# Recognizing a mixed surface with a nanobody

A surface that mixes charged, polar and nonpolar groups poses a problem of exchange: a binder must displace water and offer each group something in return. Here that surface is built from the helices, strands and loops of a Spirochaetales bacterium protein annotated as dinitrogenase iron-molybdenum cofactor, and the binder is a nanobody.

Target sequence: MKKIAVASEGSRVSDHFGLCKDFMIYSVDGARINHVEMIANPGHKPCELPEFVETTGATTLITGSMGKAAAENFHRMGIEVILGVKGESEQAVQTYLKGELESSGNICDSWICEFFEN

Starting nanobody: QVQLVESGGGLVQAGGSLRLSCAVSGRTSSNYSMGWFRQAPGKEREFVATIIGLLDSTLYADSVKGRFTISRDTAKNMVFLQMNSLKIEDTALYYCAVANGILGRKVREPDAYKYWGQGTQVTVSS

Structure prediction before any mutation:
């Protein structure tokens, strides 16, 4: 059973990975969503959050923007990242499962990670 | 809609070099990763190398590390594979492929790549 994480603000995809309120963890079987778990953002620095997401068992992370350091960490961990996503979290996951969700936009400058890298 | 055209294949002696090119046209995204796969007769399509979009990180199959170099020219929407120290077992049809986003563990999987070229033949002789 595959797990897909969404950086969320309520029921919606968060504009900013590191500043999301929650991670919604979708457990999926093929094209079907079996279960959704909401886990509060632990408040770590944004560049440290990829390790937290890894512990959920998610192999895909969906979000709006993301800093370069976090993206590099997800890449190193072998976690797929879909950027530039807006709208309802569940709809984004359903679109992803159809193979129709496209990643867009740019990795933002690492101002968030740089800001917290002390 | 994205179209990919490979070129640069041919017949080369073992120990020689070739440079493959892939021109990408149509609707493109700055987020795409670009890779090379190959298929020898009677074998499965196998991963060769990928350059990850946005990150410029490169990944190689163990069998080609140190001999092959992937690169791209973003201004021209091209990706290249410099193949040095070619071996007979490198003989295959080489495909260029693109995928959207940061692929994670899927980078080595053909199914992760949305658009494919028709392939260019590389034949290495002894």
């Amino acid at each position: 059973m595959k797990k897909i994480a969404v950086a969320s603000e309520g029921s919606r995809v968060s504009d900013h990975f590191g500043l999301c309120k929650d991670f919604m963890i979708y457990s999926v079987d093929g094209a079907r969503i079996n279960h959704v778990e909401m886990i509060a953002n632990p408040g770590h620095k944004p560049c440290e959050l990829p390790e937290f997401v890894e512990t959920t068992g998610a192999t895909t992370l969906i979000t709006g923007s993301m800093g370069k350091a976090a993206a590099e960490n997800f890449h190193r961990m072998g976690i797929e990242v879909i950027l530039g996503v807006k709208g309802e979290s569940e709809q984004a996951v359903q679109t992803y499962l159809k193979g129709e969700l496209e990643s867009s936009g740019n990795i933002c400058d690492s101002w968030i990670c740089e800001f917290f890298e002390n | 809609q994205v179209q990919l055209v490979e070129s640069g294949g041919g017949l080369v002696q073992a120990g020689g070099s070739l440079r493959l090119s892939c021109a990408v046209s149509g609707r493109t995204s700055s987020n795409y990763s670009m890779g090379w796969f190959r298929q020898a007769p009677g074998k499965e399509r196998e991963f060769v190398a990928t350059i990850i979009g946005l990150l410029d990180s490169t990944l190689y199959a163990d069998s080609v590390k140190g001999r092959f170099t992937i690169s791209r020219d973003t201004a021209k929407n091209m990706v290249f594979l410099q193949m040095n120290s070619l071996k007979i077992e490198d003989t295959a049809l080489y495909y260029c492929a693109v995928a959207n986003g940061i692929l994670g563990r899927k980078v080595r999987e053909p199914d992760a790549y949305k658009y494919w070229g028709q392939g260019t033949q590389v034949t290495v002789s002894s």

Residues are numbered sequentially along each chain, without antibody-specific numbering. All structures and binding effects are computed, not measured. Each trial makes substitutions in the current lead, the best design so far, and is judged against it. The first lead is the starting nanobody, which has no reliably modelled position on the target.

## The CDR1 and CDR3 loops

Trial 1 combines S30I/N31W in CDR1 with I102Y in CDR3. Carrying these, the nanobody is probably a weaker binder than the starting design. Neither version docks convincingly, so contacts cannot explain the difference, and no single substitution can be blamed. All are set aside.

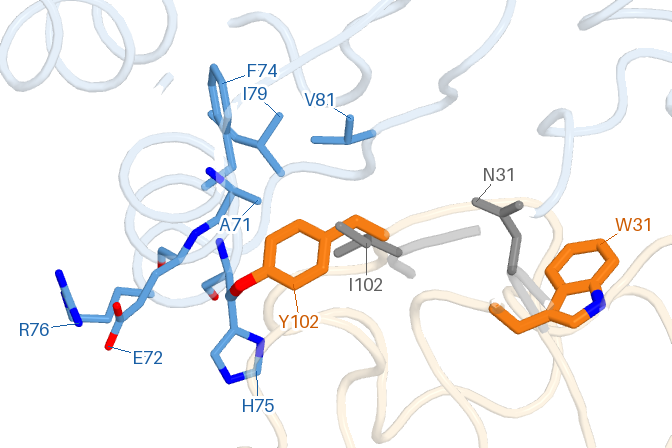
I102Y and N31W near target residues including A71, H75 and V81, with old side chains in gray, new ones in orange and the target's residues in blue. Each close-up shows one of several predicted models, with close polar atoms joined by dashes; the discussion ignores those that don't recur across predictions.

Trial 2 makes N31L, which is expected to improve binding. The complex now takes a defined arrangement, with the leucine against the target's L83 and I107. A branched hydrocarbon plausibly covers these nonpolar side chains better than an amide that must shed water. N31L is carried forward.

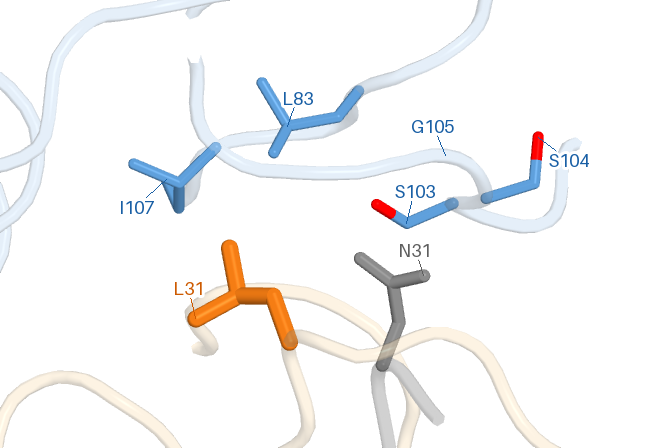
N31L with target L83, I107 and S103 to G105.

Trial 3 makes I102H, and the variant is predicted to associate far less readily than the current lead. The isoleucine rests on target A71, H75 and V81, while its backbone hydrogen-bonds to that of V81. With histidine, no dependable arrangement remains. The site seems to suit an aliphatic side chain better than a polar ring, and I102 stays.

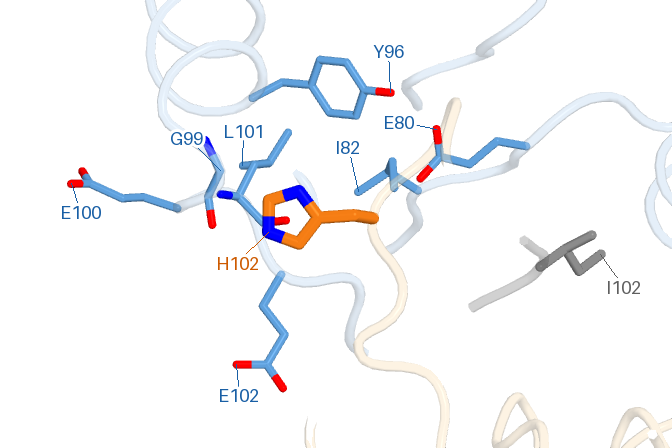
I102H, overlaid on the earlier design's pose, with target residues including E80, I82 and Y96.

Trial 4 makes Y115H in CDR3. With it, the nanobody probably binds about as well as the current lead. The tyrosine only grazes target E102, and the histidine holds no lasting contact. Elsewhere, binder N100 gains a hydrogen bond to the backbone of target S103, while binder S30 loses one to target N106. The position appears peripheral, and tyrosine is retained.

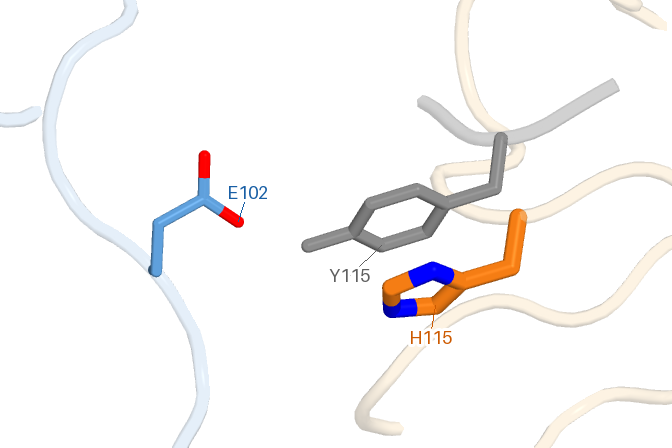
Y115H beside target E102.

Trial 5 introduces S33N/N100S/R105D, which together are expected to strengthen binding. Binder position 33 makes no steady contact in either form. S100 still lies against target S103 and adds a hydrogen bond to its backbone. D105 keeps the arginine's backbone-to-backbone hydrogen bond with target G78, despite the reversed charge. CDR1 also shifts: Y32 gains packing and a hydrogen bond at target I107, while L31 leaves that residue and S30 loses its bonds to target N106. Credit cannot be divided, and all three substitutions enter the lead.

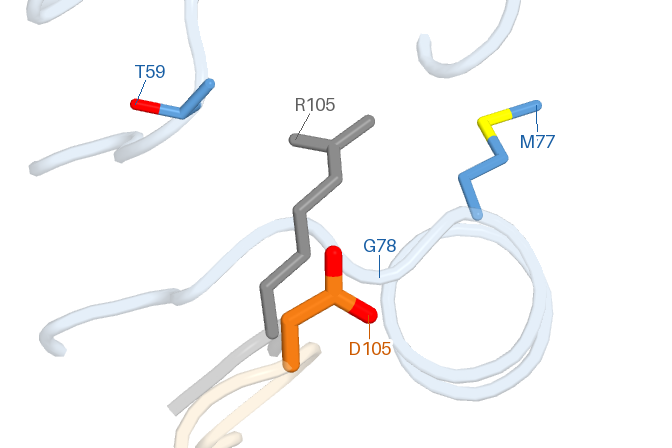
R105D with target T59, M77 and G78.

Trial 6 makes S30T, and the variant is modelled as associating about as readily as the current lead. The serine's contact with target S104 disappears, as do binder Y32's contacts with target I107. These interactions may therefore contribute little. Serine stays.

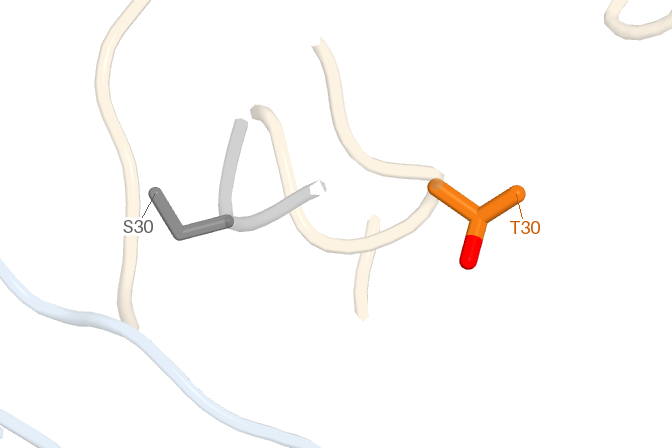
S30T, with the old binder overlaid on the new pose and no target residue near enough to draw.

## The target's helix and neighboring strand

Trial 7 pairs L54F in CDR2 with D111S in CDR3. Carrying both, the nanobody is probably a stronger binder than the current lead. The leucine contacts only target I107, whereas phenylalanine also reaches A71 and E72 on the helix. Binder I102 gains contact with target I107 too. Position 111 has no persistent contact before or after. The broader ring is a plausible source of the gain, but its effect is not isolated, and both substitutions are kept.

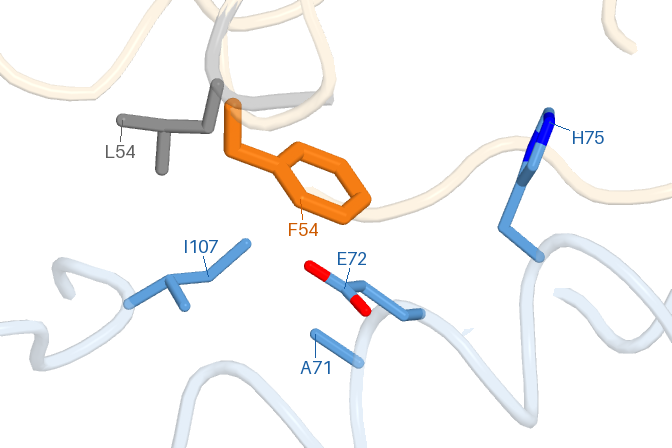
L54F with target A71, E72, H75 and I107.

Trial 8 makes D105E, which is expected to weaken binding. Packing and the backbone hydrogen bond with target G78 persist. Binder Y32 and I102 lose target I107, while binder S30 gains a hydrogen bond to target N106, and L31 gains packing on target L83 and G105. The longer acid may shift the loop, though the local contacts do not explain the decline. Aspartate remains.

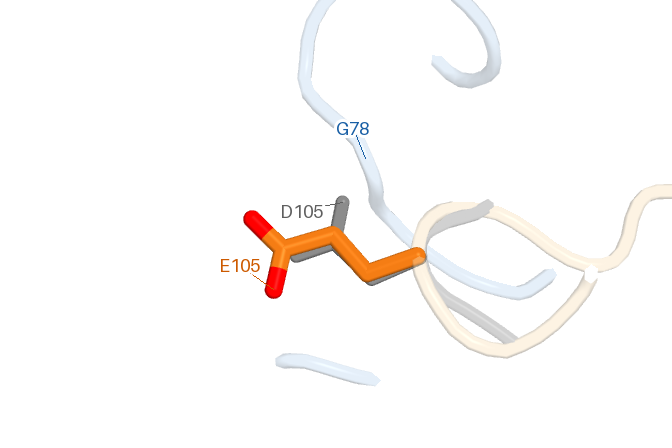
D105E beside target G78.

Trial 9 makes G101N in CDR3, and the variant is predicted to associate much less readily than the current lead. Glycine hydrogen-bonds to target S103 through its backbone, while asparagine bonds to both target E80 and S103. Binder F54 gains target H75 and Y115 bonds to target E102, but binder Y32 and I102 lose target I107. The new bonds may not repay the cost of fitting a side chain where glycine allows a close approach. G101 stays.

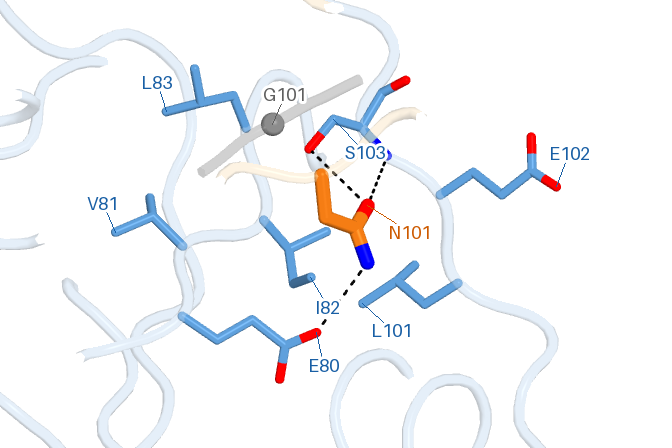
G101N with target E80 to L83 and L101 to S103.

Trial 10 combines S30N/S57I/S100D. With these, the nanobody is probably a far weaker binder than the current lead, and it no longer docks reliably. In the lead, binder S30 skims target S104 to N106, S57 skims target H75, and S100 hydrogen-bonds to the backbone of target S103. Burying an aspartate against that loop could be costly, but the other substitutions may also contribute. None is kept.

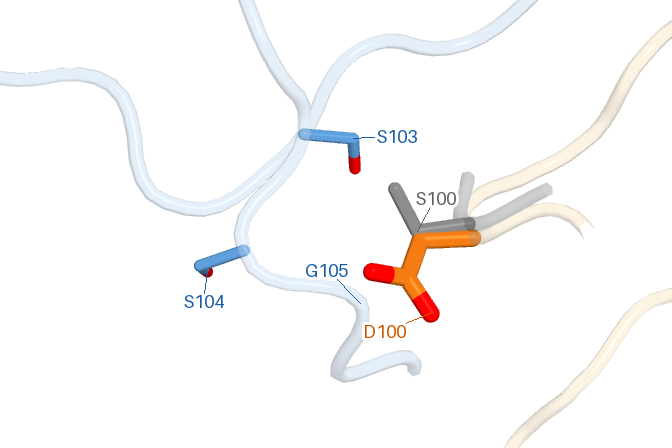
S100D with target S103, S104 and G105.

Trial 11 pairs Y32R with G104S, which together are expected to weaken binding greatly. In the lead, binder Y32 packs against and hydrogen-bonds to target N106 and I107, and binder G104 brushes target G78, I79 and E80. The variant has no well-defined placement. Either arginine's long, charged side chain or the loss of glycine's flexibility could be responsible. The lead is unchanged.

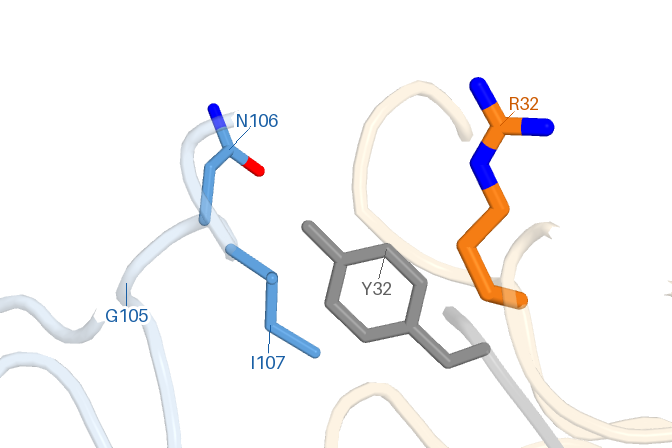
Y32R, overlaid on the earlier design's pose, with target G105, N106 and I107.

Trial 12 makes L55D in CDR2, and the variant is computed to associate less readily than the current lead. Leucine lies across target E72 and H75, whereas aspartate only grazes H75. Binder L31 and F54 pick up contacts, while Y32 and I102 lose target I107. Aspartate offers less nonpolar surface and may be repelled by E72. L55 is retained.

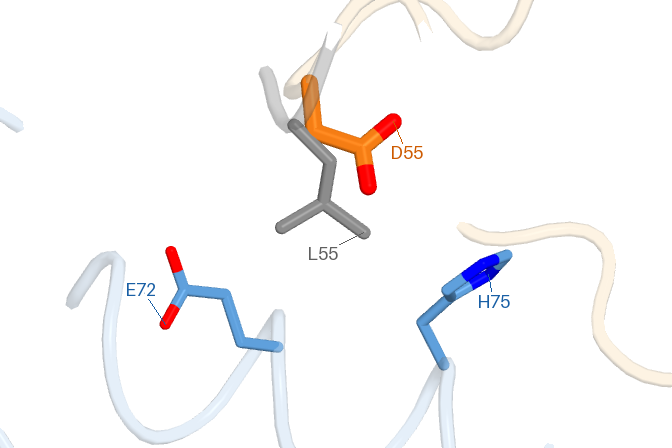
L55D with target E72 and H75.

## The target's S103 to I107 loop and G78

Trial 13 makes Y32D. Carrying it, the nanobody is probably a stronger binder than the current lead. The tyrosine's contacts with target N106 and I107 vanish, and aspartate forms no steady replacement. Binder S100 also loses its hold on target S103, and I102 leaves target I107. In exchange, binder S30 hydrogen-bonds to target N106, and L31 settles on target L83 and G105. Removing the ring may let CDR1 seat better, although similar contacts accompany the decline in trial 8 and cannot be the whole explanation. Y32D is carried forward.

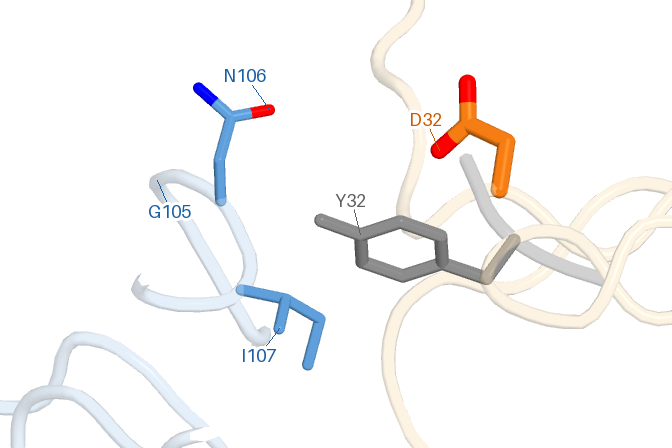
Y32D with target G105, N106 and I107.

Trial 14 makes D105L, which is expected to weaken binding sharply. The backbone hydrogen bond and packing with target G78 survive, and binder S29 even gains hydrogen bonds to target G105 and N106. Contacts do not account for the loss. Since glutamate also fares worse here, aspartate's short, polar side chain may support the loop's shape. D105 stays.

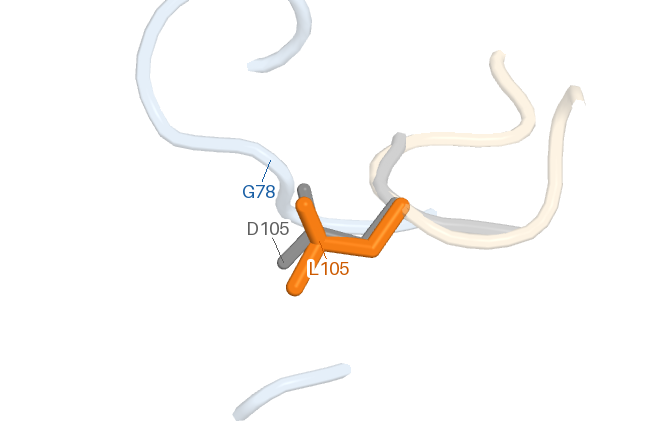
D105L beside target G78.

Trial 15 restores the original asparagine with S100N, and the variant is predicted to associate far less readily than the current lead. Serine now makes only slight contact with target S103. Asparagine hydrogen-bonds to that residue and to the backbone of target S104 and G105, but binder L31 loses target L83 and G105. The larger side chain may compete with CDR1 for the same loop. Serine is kept.

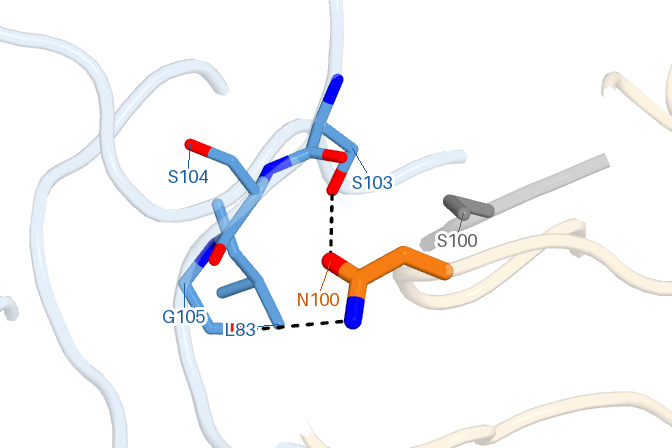
S100N with target L83, S103, S104 and G105.

## The assembled interface

The best design overall comes from trial 13 and carries N31L/Y32D/S33N/L54F/N100S/R105D/D111S. It is predicted to bind far better than the starting nanobody, with a confidently modelled interface.

Final nanobody: QVQLVESGGGLVQAGGSLRLSCAVSGRTSSLDNMGWFRQAPGKEREFVATIIGFLDSTLYADSVKGRFTISRDTAKNMVFLQMNSLKIEDTALYYCAVASGILGDKVREPSAYKYWGQGTQVTVSS

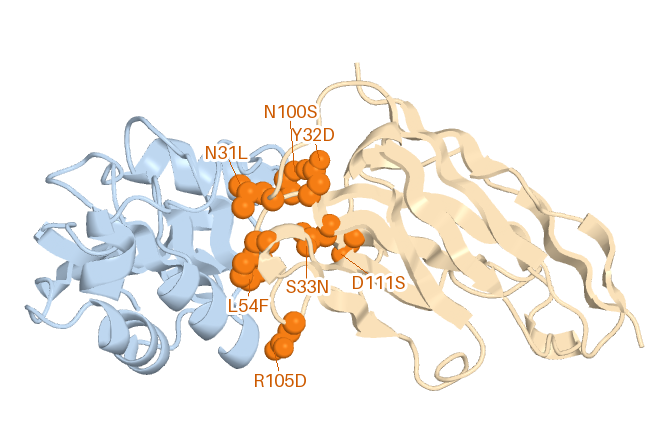
The whole final complex, with the target in pale blue, the binder in pale orange and side chains that differ from the start as orange spheres.

The predictions favor a nonpolar center. Binder L31 covers target L83 and G105 to I107, while I52, F54 and L55 cover the helix around target H75, with the phenylalanine ring also reaching I107. Binder I102 supplies an aliphatic side chain against target A71, H75, V81 and L83.

Polar contacts secure this center. The backbones of binder I102 and D105 pair with those of target V81 and G78, and binder S30 hydrogen-bonds to target N106. Binder K106, never varied, forms a salt bridge with target E80 and a hydrogen bond to Y96, although it lies near the like charge of target K2. Binder K114 and Y115 meet target E102 at the edge.

Among the binder's supporting positions, the predictions favor aspartate at 32 and 105, serine at 100 and glycine at 101. They disfavor histidine at 102, aspartate at 55, and glutamate or leucine at 105. They also argue against asparagine at 100 or 101, where added hydrogen bonds come with lost nonpolar packing nearby.